Substitutions in an antibody Fv against an ArnR1-like winged helix-turn-helix protein

The target is an ArnR1-like winged helix-turn-helix domain-containing protein from Capnocytophaga, or one domain of it: MLLEEKIYLLQLIRDVNKGEEVSIPSIDRRIIRKYPEIIYQGKLKMYLSDLEEEGYLAFVDAITLQLTQKGKDCLTLYKPQQE

The starting binder is this antibody Fv: VH: DVQLQESGPSLVKPSQTLSLTCSVTGDTRSVFLVSWIRKFPGNRLEYMGYVLRSGKAGYNPSLKSRISITRDTSKNQYYLDLNSVTTEDTATYYCANDYPEYWGQGTLVTVSA VL: DIVLTQSPATLSVTPGNSVSLSCRASQSIEDLLHWYQQKSHESPRLLIKYADTLESGIPSRFSGSGSGTDFTLSINSVETEDFGMYFCQQLYSSLTTFGGGTKLEIK

Predicted structure:
């Protein structure tokens, strides 16, 4: 099961241009301004790299990423855990 | 933290190929690309290009016909080849990760007859 | 290419005074601009992300502002450790570019 923070990041990416050719700087900027406590301390790059390695997103160029089909399917099936 | 270190020759003759290696250690899982940047005499910085984890590279158009940036996935090493150098390629060469975030210490390469 | 023009090329200041450094872009880059400091014999150090966000560990006397094409780095009450080169960098294009730099030196 993916960490809640990684799921949240995938949701943010989907909300930008439906996860297609999304600017990494624009995502980073959005997080810094709106959610600094959750991902503020440099975790964004670690999460992006993990998600790419796990097959949920792909880097298109130095500043651009997109969701893979696995990433889109993950969000379609996601159910928050009730604890 | 990520550490980057450049290595290669400090002197190259005109018309030859400048070849440099960047060795990356530390938290390498958080590195999604490596870039090469050079600083000319007079302190001007030039972004030369990058290579992604996938091996896909992008190059500064001013260097496109002369430059190659590659990686060896098993060694966490990244390579710069710059063909047909002239004295105007004399610069300090840096490798860096991502934005950049961390930079190597830099290596001065002099192109001289 | 997106050209970043920094001014002035050299800025002389007495420690304790405040300064502002300019970076202008040849086209709008939104707020996707970073500021770096580079002291002699050192690698560049990131100061400001995305025009106005201070990097962790950077003194609060540094601040940034601007968007679009005009950007400013401000240093309130310059300290002796602040002398060196300052560069802006745009992250709007996948092949980033740097400004020509401003040398901050003691008056």
């Amino acid at each position: 099961m993916l960490l809640e923070e990684k799921i949240y990041l995938l949701q943010l990416i989907r909300d930008v241009n439906k996860g297609e050719e999304v600017s990494i700087p624009s995502i980073d900027r959005r997080i810094i301004r709106k959610y600094p406590e959750i991902i503020y301390q440099g975790k964004l790059k670690m999460y992006l790299s993990d998600l790419e390695e796990e097959g949920y997103l792909a880097f298109v160029d130095a500043i651009t990423l997109q969701l893979t089909q696995k990433g889109k399917d993950c969000l379609t099936l996601y159910k928050p855990q009730q604890e | 933290d990520v550490q980057l270190q450049e290595s290669g020759p400090s002197l190259v003759k005109p018309s030859q190929t400048l070849s440099l290696t960047c060795s990356v250690t530390g938290d390498t899982r958080s590195v999604f690309l490596v870039s090469w940047i050079r600083k000319f005499p007079g302190n001007r910085l030039e972004y030369m290009g990058y290579v992604l984890r996938s091996g896909k590279a992008g190059y500064n158009p001013s260097l496109k016909s002369r430059i190659s940036i590659t990686r060896d996935t098993s060694k966490n090493q990244y390579y710069l080849d710059l063909n047909s150098v002239t004295t105007e390629d004399t610069a300090t060469y840096y490798c860096a990760n991502d934005y950049p975030e961390y930079w190597g210490q830099g290596t001065l390469v002099t192109v001289s007859a | 290419d997106i050209v970043l023009t920094q001014s002035p090329a050299t800025l002389s200041v007495t420690p304790g005074n405040s300064v502002s450094l300019s970076c202008r872009a040849s086209q709008s880059i939104e707020d996707l601009l970073h500021w770096y400091q580079q002291k002699s014999h050192e690698s560049p150090r990131l100061l400001i992300k995305y025009a106005d966000t201070l990097e962790s560990g950077i003194p609060s006397r540094f601040s940034g502002s601007g968007s679009g094409t005009d950007f400013t780095l401000s240093i309130n009450s310059v300290e002796t450790e602040d002398f060196g080169m300052y560069f802006c960098q745009q992250l709007y294009s996948s092949l980033t570019t740097f400004g020509g730099g401003t040398k901050l030196e003691i008056k």

Binder residues carry H: for the heavy chain or L: for the light chain, and target residues have no prefix. Numbering runs sequentially along each chain and follows no antibody scheme. The site includes a helical stretch from I24 to R33, another from K45 to E53, and a strand and loop from F59 to I63. Every structure and binding outcome here comes from computational prediction, not measurement.

1. H:R53, in CDR-H2, hydrogen bonds to S49 and forms a salt bridge with E52. What does H:R53K do? Predicted binding is about unchanged, and the starting design stays. The lysine only grazes S49 and E53, and H:R29 loses its salt bridge with E53, so these polar contacts may add little overall.

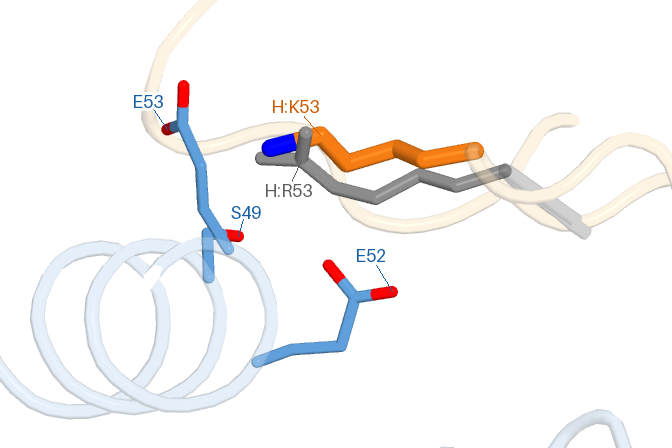
H:R53K near S49, E52 and E53, with the old side chain in gray, the new one in orange and target residues in blue. In every panel, a dashed line is a polar contact in that particular model; some don't hold up in repeat predictions, and the text doesn't count them.

2. H:L52 rests against F59 and D61, while L:Y92 and L:S93 in CDR-L3 just brush I63. How does H:L52S + L:Y92L + L:S93M fare? It brings a large predicted loss and is dropped. None of the new residues holds a steady contact, although H:S30 now meets K45 and H:F32 meets I24. Losing leucine's nonpolar contact with F59 may matter, but the light-chain substitutions could also be responsible.

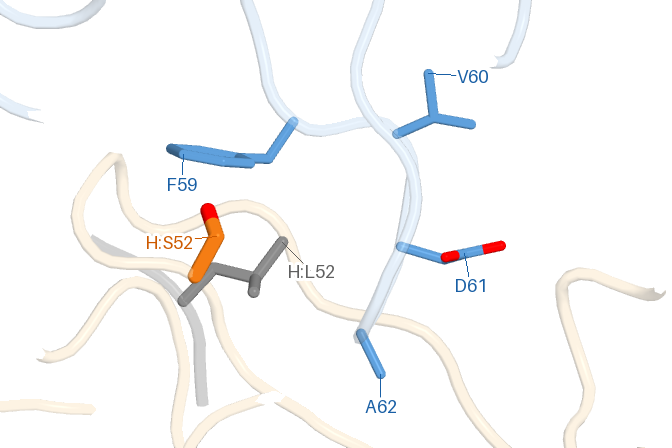
H:L52S beside F59, V60, D61 and A62.

3. L:S93 makes only a glancing contact with I63. What follows from L:S93G alone? The predicted loss is large, and serine stays. The complex can no longer be modelled with confidence. So slight a contact does not explain this, though serine may help hold CDR-L3 in shape.

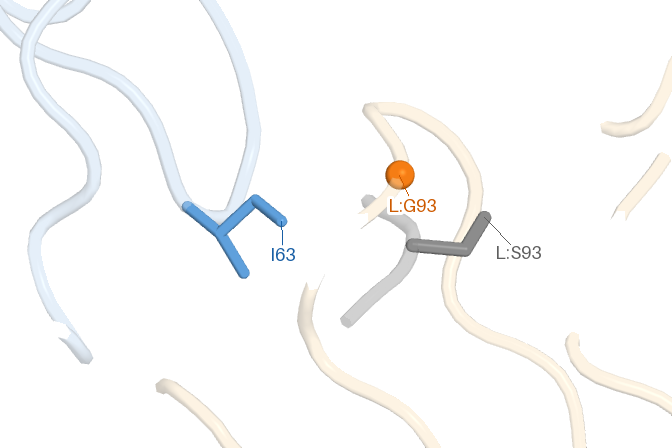
L:S93G beside I63.

4. L:D52 forms a salt bridge with R29, L:S93 brushes I63, and L:S94 lies against D61 and I63. What is the effect of L:D52S + L:S93N + L:S94T? A large predicted loss rules it out, leaving no reliable placement of the binder. The missing negative charge or a disturbed CDR-L3 could each contribute.

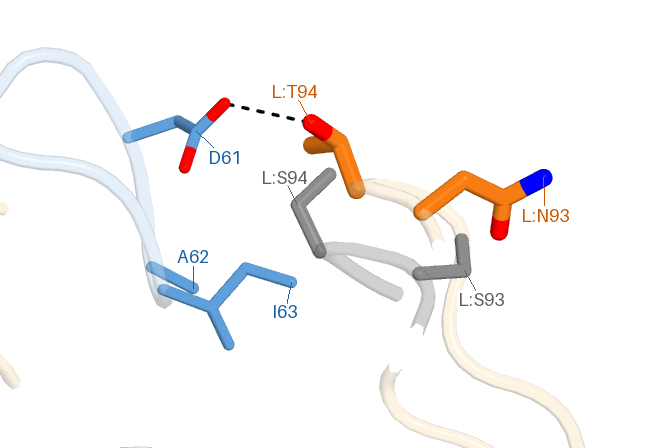
L:S94T and L:S93N near D61, A62 and I63.

5. H:F32, in CDR-H1, sits against K45 and F59. Does H:F32V alter predicted binding? Hardly at all, and phenylalanine is retained. Valine touches the same residues, while the salt bridge to E53 passes from H:R29 to H:R53. A smaller hydrophobic side chain seems sufficient here.

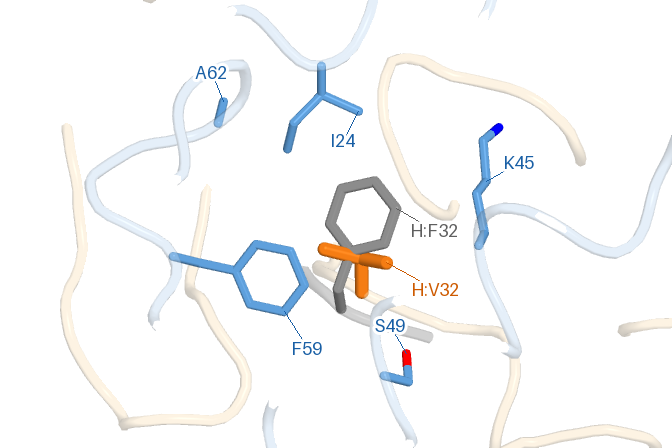
H:F32V among I24, K45, S49, F59 and A62.

6. L:Y50, in CDR-L2, lies across P25, D28, R29 and I32 and hydrogen bonds to D28, while L:S93 skims I63. What comes of L:Y50K + L:S93T? The pair is discarded after a large predicted loss, with no dependable model of the complex. Lysine lacks the ring's broad surface, but L:S93 is sensitive in its own right, so the cause is unresolved.

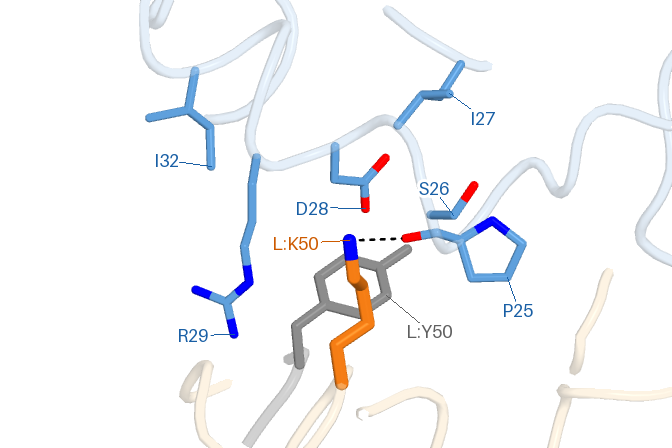
L:Y50K near P25, D28, R29 and I32.

7. In CDR-H2, H:L52 contacts F59 and D61, H:R53 engages S49 and E52, and H:K56 hydrogen bonds to the V60 backbone. How does H:L52I + H:R53G + H:K56R compare with the best design so far? It shows a large predicted loss and is set aside. H:R56 keeps the backbone bond, but H:I52 only skims F59 through A62, and H:G53 has no lasting contact. A poorer fit of isoleucine or a loop loosened by glycine might account for it.

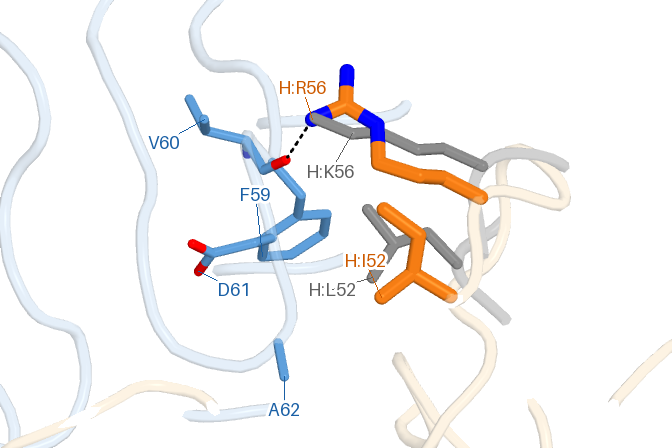
H:L52I and H:K56R along F59, V60, D61 and A62.

8. H:S30 lightly touches K45 and S49, H:F32 meets K45 and F59, and L:Y50 covers the helix around D28. What happens with H:S30Y + H:F32S + L:Y50L? The result is a large predicted loss, and nothing is kept. The binder's position becomes uncertain. Removing aromatic rings from both chains plausibly costs packing, though no single substitution can be blamed.

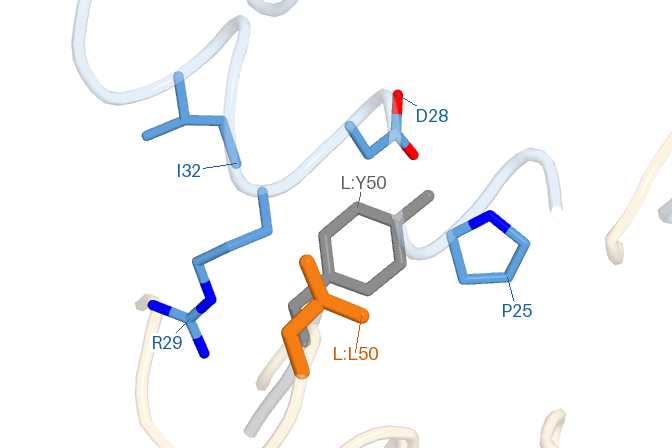
L:Y50L near P25, D28, R29 and I32.

9. H:F32 contacts K45 and F59, H:Y50 in CDR-H2 rests on D61 and A62, and L:L91 in CDR-L3 touches P25. Where does H:F32W + H:Y50F + L:L91G lead? To a large predicted loss, so the starting design stands. The model is too uncertain to show new contacts. Tryptophan could crowd its neighbors, glycine could leave P25 uncovered, or the missing hydroxyl could matter.

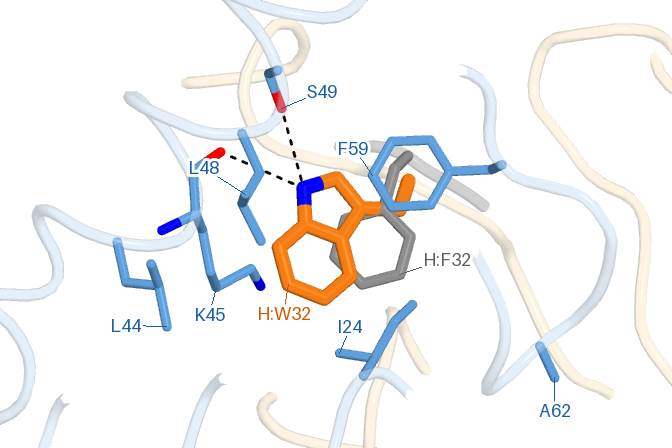
H:F32W among I24, K45, L48, S49 and F59.

10. H:S30 grazes K45 and S49, and L:Y50 combines ring packing with a hydrogen bond to D28. What does H:S30M + L:Y50F yield? A clear predicted loss, and it is not carried forward. H:M30 gains a backbone hydrogen bond to K45 and lies against K45 and M46. L:F50 still covers P25, D28 and I32 but loses the D28 bond and the R29 contact. This suggests that the hydroxyl is useful, although methionine's effect is not separated out.

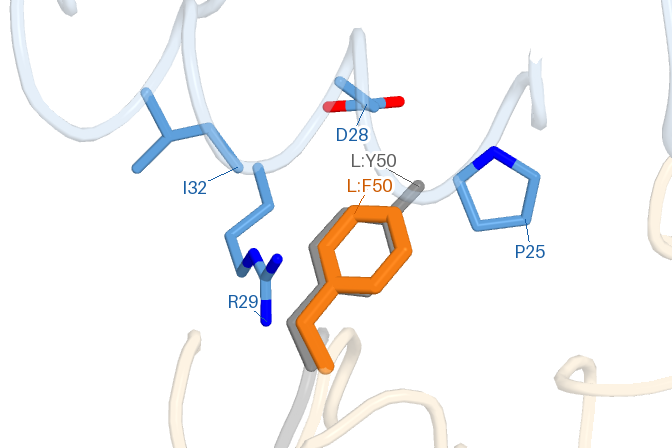
L:Y50F near P25, D28, R29 and I32.

11. H:Y50 rests on D61 and A62, and L:L32 in CDR-L1 touches P25. How does H:Y50W + L:L32F fare? It gives a predicted gain and becomes the best design so far. H:W50 keeps the same partners, while L:F32 spreads over P25, S26 and R29. Elsewhere H:F32 reaches I24, and H:R29 meets M46 but loses its salt bridge with E53. The larger aromatic surfaces probably fill the interface more fully, though their separate contributions are unknown.

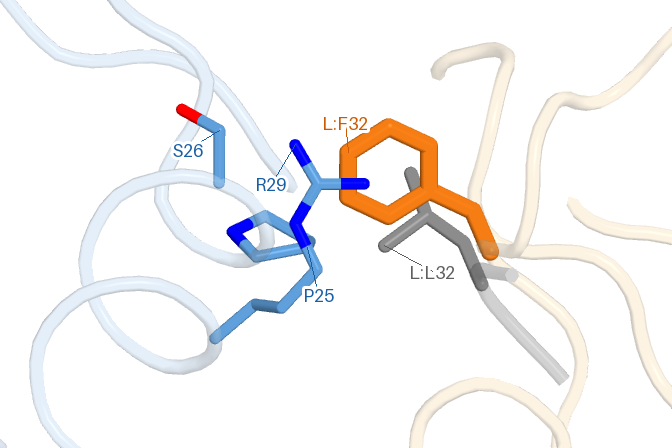
L:L32F beside P25, S26 and R29.

12. L:S94 lies against D61 and I63. What does L:S94A do to the updated design? The prediction stays about level, and the substitution is not adopted at this step. Alanine contacts only D61, so the hydroxyl and the I63 contact appear dispensable.

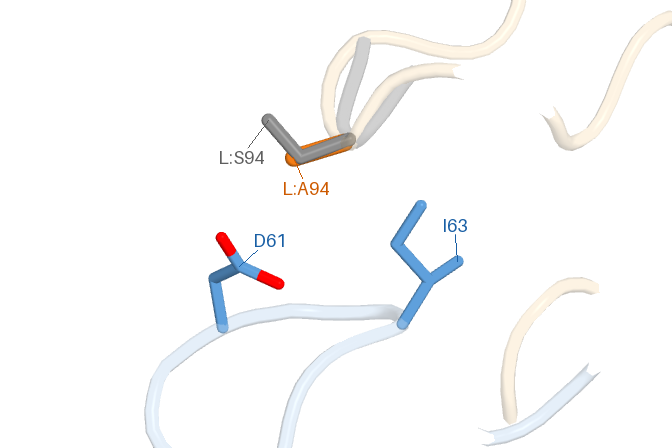
L:S94A beside D61 and I63.

13. H:S30 brushes K45 and S49. L:Y50 covers P25, D28, R29 and I32, with a hydrogen bond to D28 and now a backbone hydrogen bond to R33. What follows from H:S30Y + L:Y50D? The predicted loss is large, and the design from step 11 remains. H:Y30 makes a backbone hydrogen bond to K45 and meets M46 and S49, but L:D50 gives up tyrosine's contacts and sits close to the like-charged D28. Among other shifts, L:D31 loses its salt bridge with R33. Lost packing and repulsion are likely causes, though H:S30Y may share the blame.

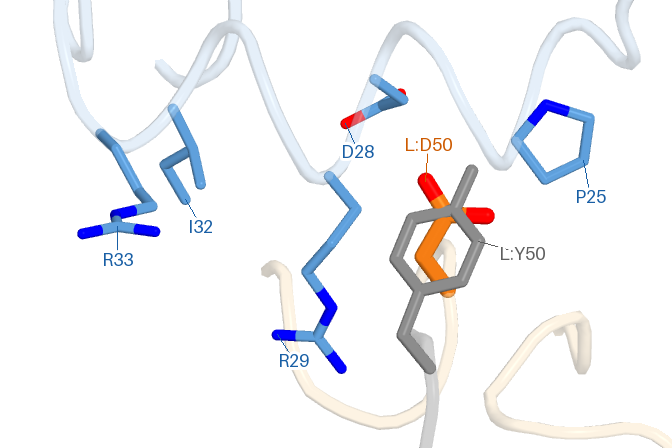
L:Y50D near P25, D28, R29, I32 and R33.

14. H:R29, in CDR-H1, touches M46, makes a backbone hydrogen bond to S49 and forms a salt bridge with D50. What is the effect of H:R29H? A predicted gain makes this the best design so far. Histidine retains the backbone bond, settles against S49 and D50, and hydrogen bonds to D50. Its compact ring may suit this helix better than a long, flexible arginine, even without the salt bridge and the M46 contact.

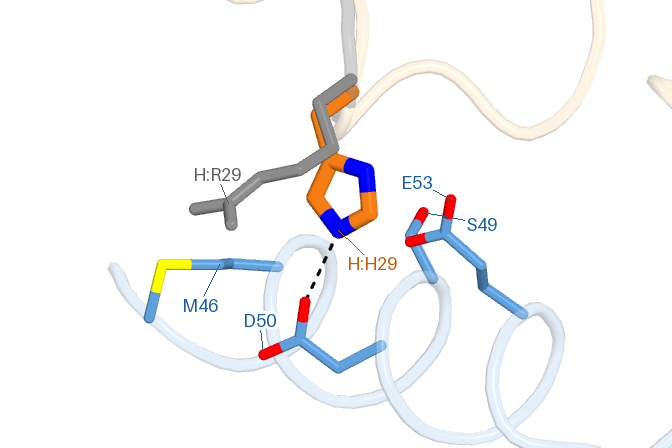
H:R29H near M46, S49, D50 and E53.

15. In CDR-H3, H:D98 and H:E101 both form salt bridges with K45, which H:D98 also lies against, and L:S94 contacts D61 and I63. What comes of H:D98N + H:E101Y + L:S94A? All three are kept, with a predicted gain. H:N98 stays against K45, H:Y101 has no steady target contact, L:A94 touches D61, and H:F32 now reaches L48. Since L:S94A makes little difference in step 12, the heavy-chain pair is the likelier source. The contacts do not clearly explain a gain that comes with the loss of both salt bridges.

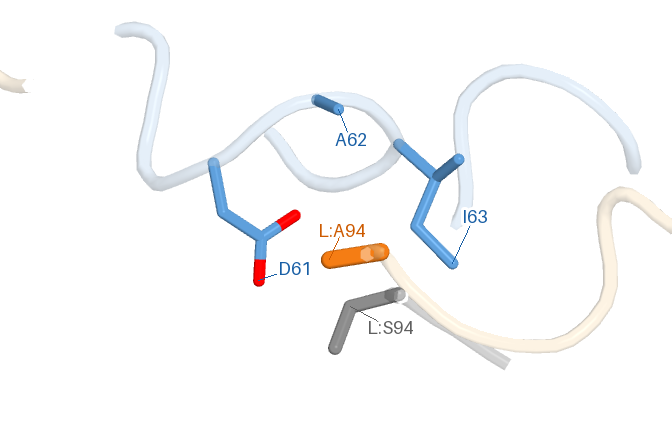
L:S94A near D61, A62 and I63.

The best design overall carries H:R29H + H:Y50W + H:D98N + H:E101Y + L:L32F + L:S94A, with a confidently modelled interface and a large predicted gain over the start: VH: DVQLQESGPSLVKPSQTLSLTCSVTGDTHSVFLVSWIRKFPGNRLEYMGWVLRSGKAGYNPSLKSRISITRDTSKNQYYLDLNSVTTEDTATYYCANNYPYYWGQGTLVTVSA VL: DIVLTQSPATLSVTPGNSVSLSCRASQSIEDFLHWYQQKSHESPRLLIKYADTLESGIPSRFSGSGSGTDFTLSINSVETEDFGMYFCQQLYSALTTFGGGTKLEIK

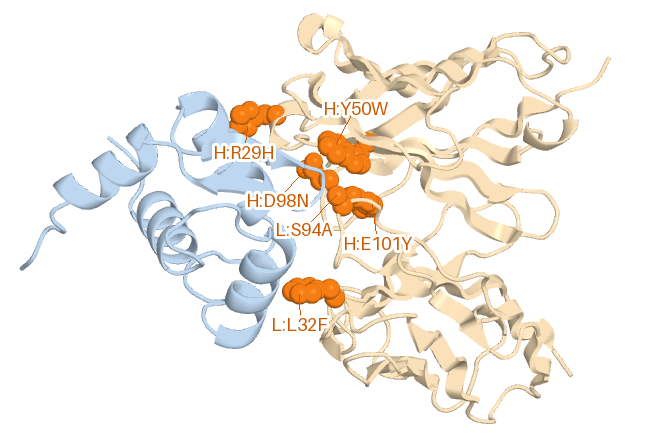
The whole final complex, with the target in pale blue, the binder in pale orange and the side chains that differ from the start as orange spheres.

On the helix from I24 to R33, the predictions favor aromatic cover from L:Y50 and L:F32, with the tyrosine also hydrogen bonding to D28. L:L91 and H:Y99 add packing around P25, and the acidic L:D31 and L:D52 face the basic patch at R29 and R33. Along F59 to A62, the favored design offers the hydrophobic H:W50 and H:L52, with H:K56 bonding to the V60 backbone.

On the helix from K45 to E53, the predictions favor histidine over arginine at H:29 and accept phenylalanine or valine at H:32. Salt bridges to K45 and D50 appear unnecessary, lysine can stand in for H:R53, and serine or alanine serves at L:94.

The predictions argue against glycine at L:93, and every combination that replaces L:S93 also loses. The same caution applies to replacing L:Y50, especially with an acid beside D28, and to replacing H:L52, although that evidence comes only from combined substitutions.